Mutations in a helical minibinder designed against a YceI-like domain-containing protein

The target was a YceI-like domain-containing protein from Flavobacteriaceae, and the sequence used may represent a single domain of it.

Target sequence: MKSTWLATYENVEIKVMNSWFHGEKMLVNGEVQDERFGAFSSNLTGHLIDSKGERKNIKANLGGSFSIHCNIFVDDKKMEVNKI

Starting binder, 93 residues: SKEIRAINKQKKIAKKVLKTAKKYKEEMFIELAEDYLKYLNEWKSLLKLEKKYPKNKKILKLARKYRKAFPDNVKLFKKGKRLLKKIVKKKKQ

Backbone model:
């Protein structure tokens, strides 16, 4: 199974994808910025450039086994995440 | 080889689980088994490439990732198989 989570920060799309046997990816505006291979929990990191031209750090935490959860943070602010 | 035989054994198990999941319309387990089969097929193909090109660093690096993941992936799928068995048994009651 593939699970996909979306968050948006100022028109920047943050997409996290997970499969049970093919690992996890974080895409920022469609470009892969981090990936892990393996089962179980992961932490993904990335970055974006905001509307003021400032760099902000992205963190995604994934955990669980069959029911995977995902939290996304931009500079430690927890984002609203939509699972699709 | 021992690794290919282990992969083939897991593929047989996964195909049986897939058939059962389809029979009982258990969508999560269909997807679990299909994803597992995809990994196993990729790993089998990669093992053949590793043997054919034993000095190719890109192949060796990718093979190391797949080899390292294999034991945990077997454990995760076994857990999924046990859960599907419980669901099927409950539906037969």
């Amino acid at each position: 199974m593939k699970s996909t989570w979306l968050a948006t920060y100022e028109n920047v799309e943050i997409k996290v994808m997970n499969s049970w046997f093919h690992g996890e990816k974080m895409l920022v505006n469609g470009e892969v910025q981090d990936e892990r291979f393996g089962a179980f929990s992961s932490n993904l990191t990335g970055h974006l450039i905001d509307s003021k031209g400032e760099r902000k750090n992205i963190k995604a935490n994934l955990g669980g086994s069959f029911s995977i959860h995902c939290n996304i943070f931009v500079d430690d602010k927890k984002m609203e995440v939509n699972k699709i | 080889s021992k690794e290919i035989r282990a992969i083939n054994k897991q593929k047989k198990i996964a195909k049986k689980v897939l058939k059962t999941a389809k029979k009982y319309k258990e969508e999560m387990f269909i997807e679990l088994a299909e994803d597992y089969l995809k990994y196993l097929n990729e790993w089998k193909s990669l093992l053949k490439l590793e043997k054919k090109y034993p000095k190719n660093k890109k192949i060796l690096k990718l093979a190391r990732k797949y080899r390292k993941a294999f034991p945990d992936n077997v454990k995760l799928f076994k857990k999924g198989k046990r859960l599907l068995k419980k669901i099927v048994k409950k539906k037969k009651q």

The site lay in the target's loops and comprised M1, W20, F21, H22, F37, G38, A39, F40, S65 and F66, a largely aromatic surface. The binder faced it with helix 2, from M28 to E42, and helix 3, from K65 to K79. All structures and outcomes here were computed by modeling, and none was measured in an assay. Each mutant of the binder was made from, and compared with, the best design so far.

Under N73Y, predicted affinity for the target went up. In helix 3, N73 had contacted only target F21. The tyrosine kept that contact, reached target F37 and G38, and hydrogen-bonded to the G38 backbone. A ring with a polar tip plausibly suited a spot that offered both aromatic neighbors and exposed backbone. The mutation was carried forward.

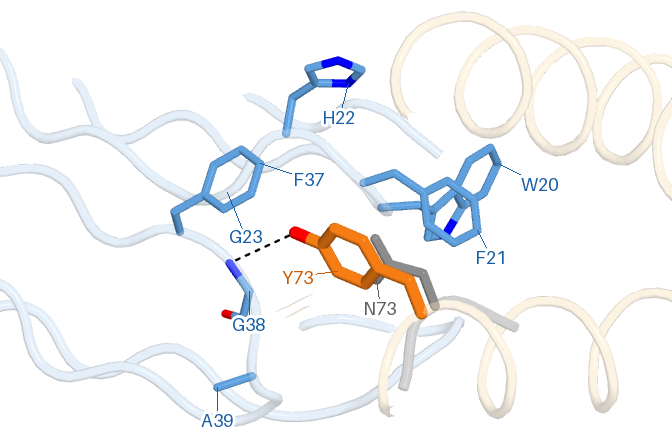
N73Y near target F21, F37 and G38, with the old side chain in gray, the new one in orange and target residues in blue. Only one of the repeated predictions is pictured each time, with dashes for its possible hydrogen bonds; some don't hold up in repeat predictions, and the text doesn't count them.

When the binder was given E31Q, E42V and L76V, it was predicted to bind far worse, and no reliable complex emerged. In helix 2, E31 had rested against target W20 and E42 had hydrogen-bonded to target H22, while L76 in helix 3 had lain among target W20, F21, F40 and F66. Valine cannot make that hydrogen bond and has less reach than leucine, but the loss could not be assigned to any one mutation.

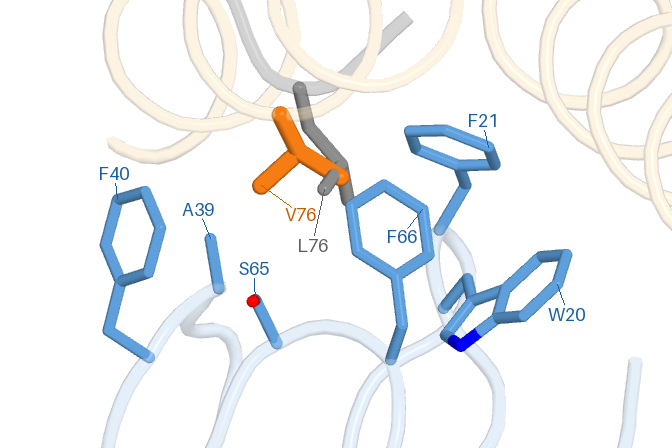
L76V with target W20, F21, F40 and F66.

Modeling suggested that, upon E42G and Y73L, the binder lost much of its affinity. Its placement on the target became uncertain. Glycine removed the side chain that bonded to target H22 and tends to destabilize helices, while leucine could not reproduce the bond from Y73 to the target G38 backbone. Either change might have been responsible.

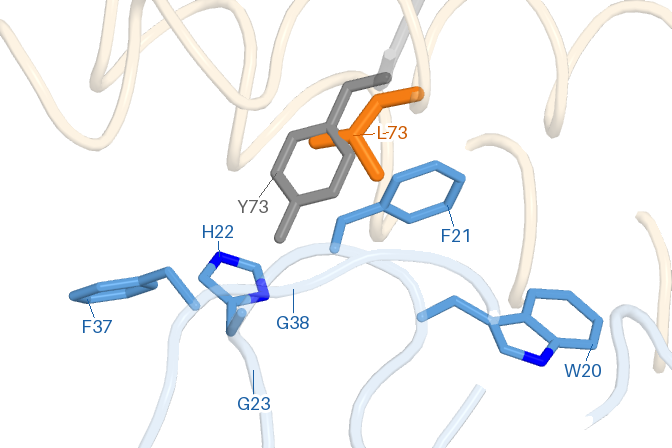
Y73L with target F21, F37 and G38.

K79M appeared to have little effect on predicted binding. In helix 3, the lysine had lain against target F66, and the methionine touched both F66 and F40. The added nonpolar contact brought no evident benefit, and the N73Y design remained the best so far.

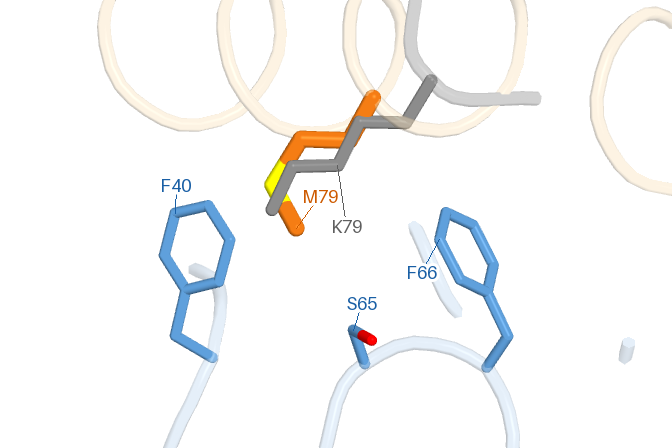
K79M with target F40 and F66.

Under Y36F, K38V and Y73N, computed affinity rose. In helix 2, F36 met target F21 as the tyrosine had, whereas V38 only grazed target H22, which the lysine had lain against. The restored N73 now hydrogen-bonded to the backbone of target F21 and A39. Binder D35 exchanged its bonds to target F21 and H22 for one to the M1 backbone, and binder K75 and L76 gained contacts with target F40 and S65, respectively.

Because position 73 had reverted, this mutant differed from the start only by Y36F and K38V. That pair may have let the helices settle differently against the loops, although neither mutation was tested alone. This became the best design so far.

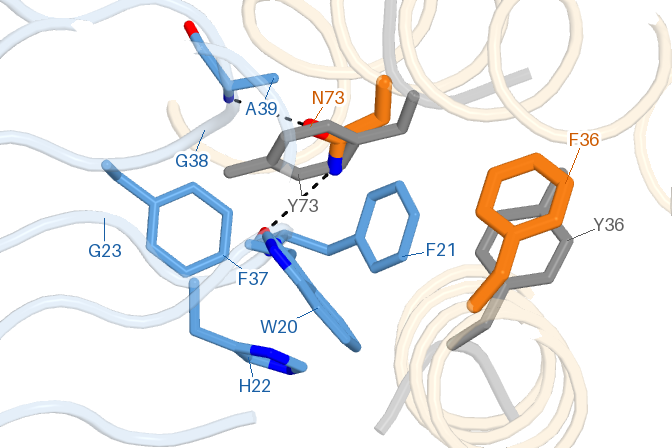
Y73N and Y36F with target F21, F37, G38 and A39.

Given Y39S and A69V, the binder was expected to bind much more weakly, and the model could not place it with confidence. Y39 in helix 2 and A69 in helix 3 had both contacted target F37. Serine removed an aromatic partner for that ring, and the branched valine may have crowded it, but their effects were not separated.

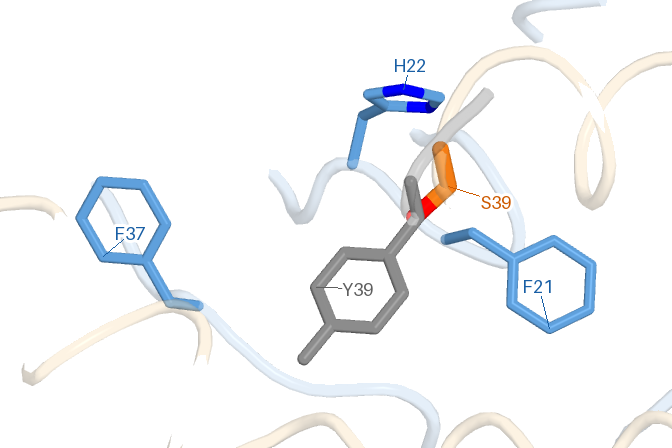
Y39S with target F21, H22 and F37.

Modeling indicated that, upon L32F and D72R, the binder's affinity fell sharply. In helix 2, F32 touched the same target residues as the leucine, W20, F21 and F66. In helix 3, D72 had lain against target F40, whereas the arginine bonded to the F37 backbone instead. Binder E31 and D35 lost their contacts with target M1, and D35 left target W20 while regaining its bond to the F21 backbone. The new hydrogen bonds apparently did not make up for this rearrangement.

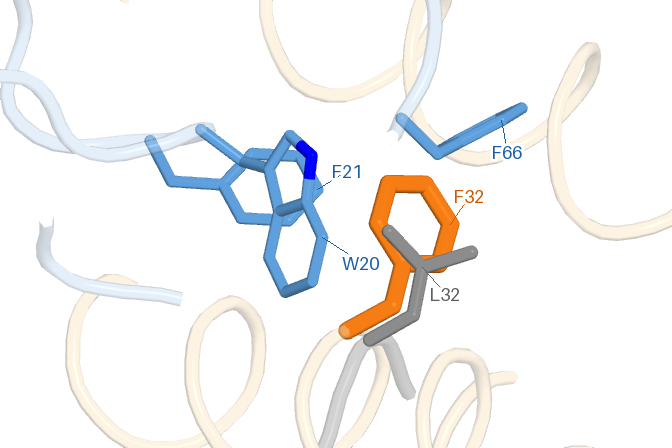
L32F with target W20, F21 and F66.

Together, M28R, F36W and G80I appeared to impair modeled binding severely, leaving no dependable arrangement of the two chains. M28 in helix 2 had lain against target W20 and F66, F36 had met target F21, and G80 in helix 3 had only skimmed target F66. The mutant put a charge beside aromatic rings and added bulk at the other positions, and any of these changes could have disturbed the fit.

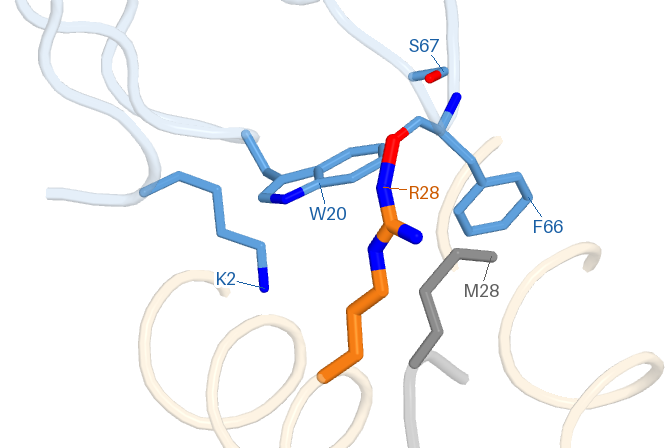
M28R with target W20 and F66.

Under L76K, predicted affinity dropped steeply. The leucine had sat at the center of the site, touching target W20, F21, A39, F40, S65 and F66. The lysine kept contact with F21 and F40 and bonded to the backbone of W20 and A39, but it no longer reached S65 or F66. Binder N73 also lost its bond to target A39. Backbone hydrogen bonds were probably poor compensation for placing a charge in this hydrophobic cluster.

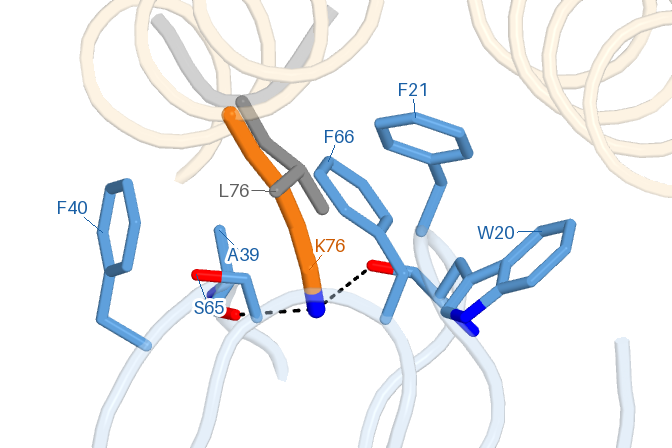
L76K with target W20, F21, A39, F40 and F66.

With L76F, the binder was predicted to bind worse. The phenylalanine retained the leucine's contacts except that with target F40. Binder K79 lost a hydrogen bond to target S65, while binder K65 gained a salt bridge to target E35. The loss was smaller than with lysine, which suggested that nonpolar character mattered at position 76 but that the shape of leucine also fitted better than a flat ring.

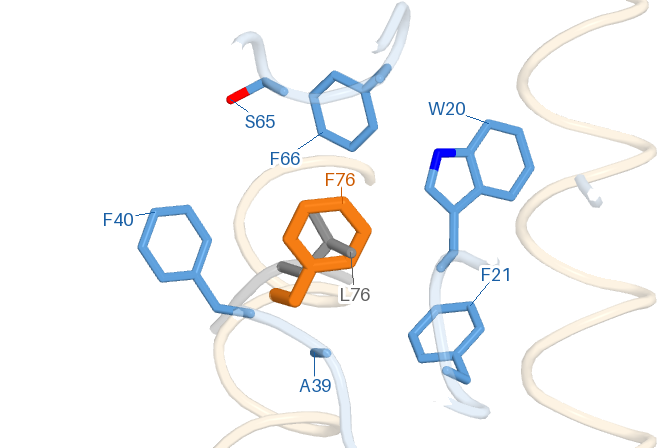
L76F with target W20, F21, F40, S65 and F66.

Modeling suggested that, upon V38A, Y66L and L83E, the binder suffered a large loss of affinity. No trustworthy complex was obtained. Binder V38 and L83 had only brushed target H22 and F66, respectively, whereas binder Y66 in helix 3 had lain against target F37. Losing that aromatic pairing was one plausible cause, and bringing a charge near target F66 was another.

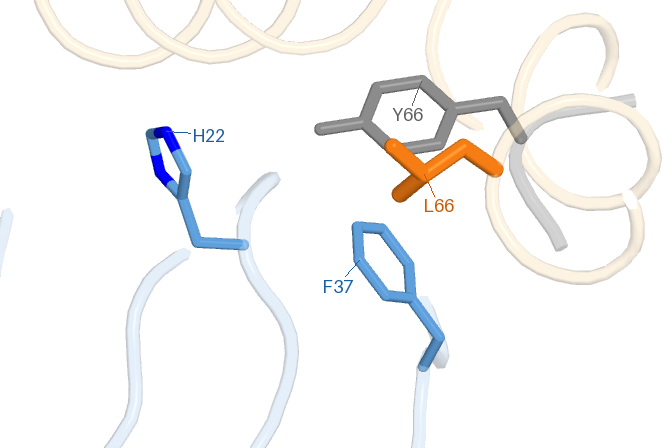
Y66L with target H22 and F37.

E31D, A69F and D72Q appeared to weaken computed binding greatly. E31 had contacted target M1 and W20 and bonded to the M1 backbone, while the shorter aspartate made only a hydrogen bond to W20. F69 reached target G38 as well as F37, and Q72 made only glancing contact around target F40. Binder Y66 lost target F37, and binder N73 lost its backbone bonds to target F21 and A39. The large ring at position 69 may have displaced these neighbors, although it was not tested alone.

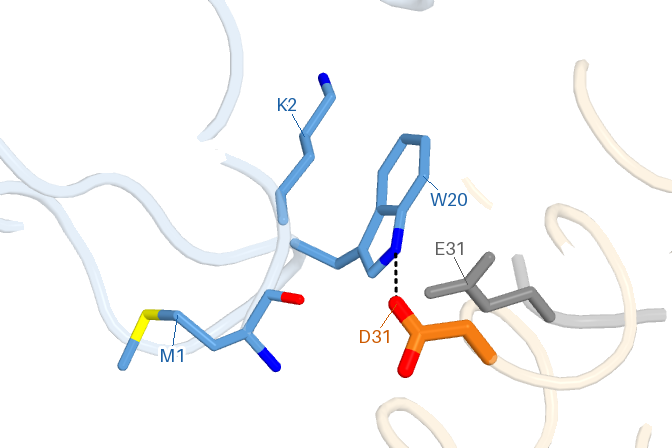
E31D with target M1 and W20.

Under E50K and K79M, predicted affinity increased. Position 50 in helix 2 had no persistent target contact with either side chain. K79 had touched target S65 and F66 and hydrogen-bonded to S65, whereas M79 lay against target F40. The contacts did not readily explain the gain. K79M alone had been neutral in an earlier background, so an indirect effect of the charge reversal, or of the combination, remained possible. Both mutations were carried forward.

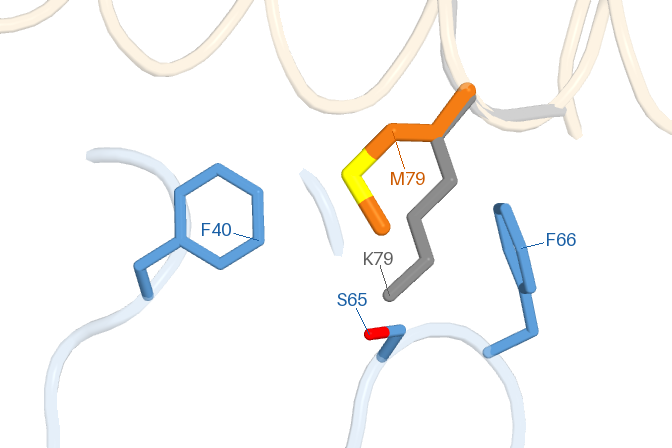
K79M with target F40, S65 and F66.

Given K65M, the binder was expected to bind about as well as before. Both side chains at this helix 3 position rested against target F37, suggesting that an aliphatic chain sufficed with or without the charge. The mutation was not retained.

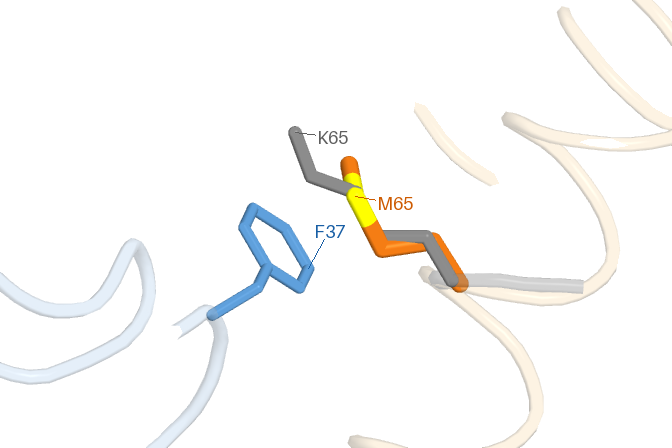
K65M with target F37.

Modeling indicated that, upon L32E and F36Y, the binder lost much of its affinity, and its position on the target was left unresolved. L32 had been nestled among target W20, F21 and F66, where a carboxylate would be costly to bury. Tyrosine at position 36, beside target F21, had been tolerated in the starting design, so L32E was the likelier cause, though it was not isolated.

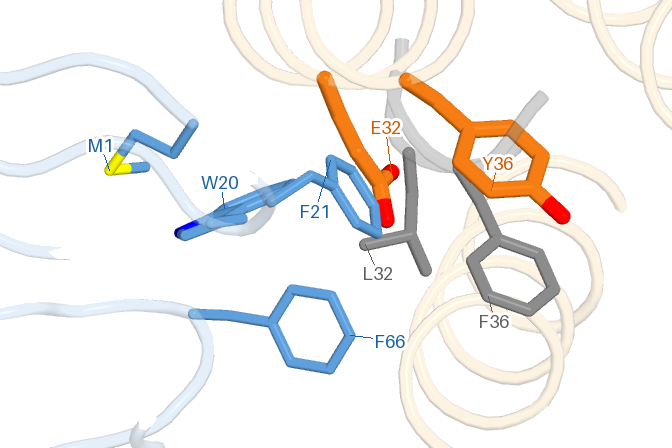
L32E and F36Y with target W20, F21 and F66.

L32F on its own appeared to impair predicted binding. The ring again met target W20, F21 and F66. Binder E31 and D35 lost their hold on target M1, while D35 bonded to target F21 and H22 and binder V38 came against H22. Contact with M1 had also been lost with L32F and D72R, suggesting that the larger side chain shifted helix 2 on the site.

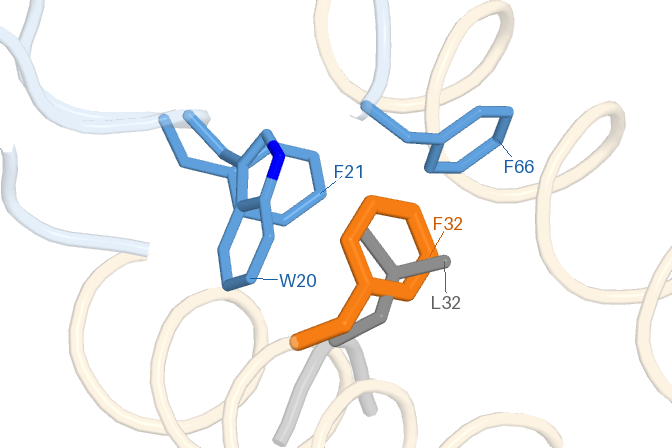
L32F with target W20, F21 and F66.

The best design overall carried Y36F, K38V, E50K and K79M. It was predicted to bind far better than the starting design, and its interface was modeled with confidence.

Final binder: SKEIRAINKQKKIAKKVLKTAKKYKEEMFIELAEDFLVYLNEWKSLLKLKKKYPKNKKILKLARKYRKAFPDNVKLFKMGKRLLKKIVKKKKQ

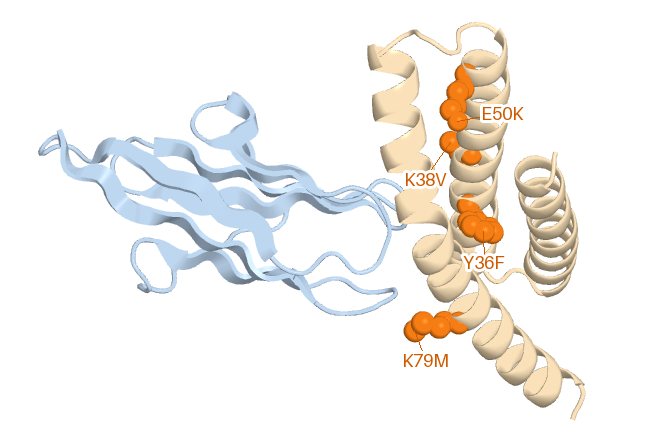
The final complex, with the target in pale blue, the binder in pale orange and side chains that differ from the start as orange spheres.

Overall, the predictions favored a closely fitted nonpolar surface against the target's aromatic loops. Single mutations supported leucine at binder positions 32 and 76, beside target W20, F21 and F66. Phenylalanine at either position, and lysine at 76, lowered predicted affinity. Binder M28, F36 and F77 completed this patch, while binder Y39, Y66 and the small A69 surrounded target F37, although none of these was varied alone.

Around that core, the favored design placed polar side chains against the target's backbone, with binder E31 and D35 bonding to M1 and binder N73 to F21 and A39. Binder E42 bonded to target H22. Position 73 also accommodated tyrosine, and positions 65 and 79 accepted either lysine or methionine. The predictions argued against charge or added bulk in the core and, less directly, against removing the aromatic partners of target F37 or the hydrogen-bonding groups at the rim.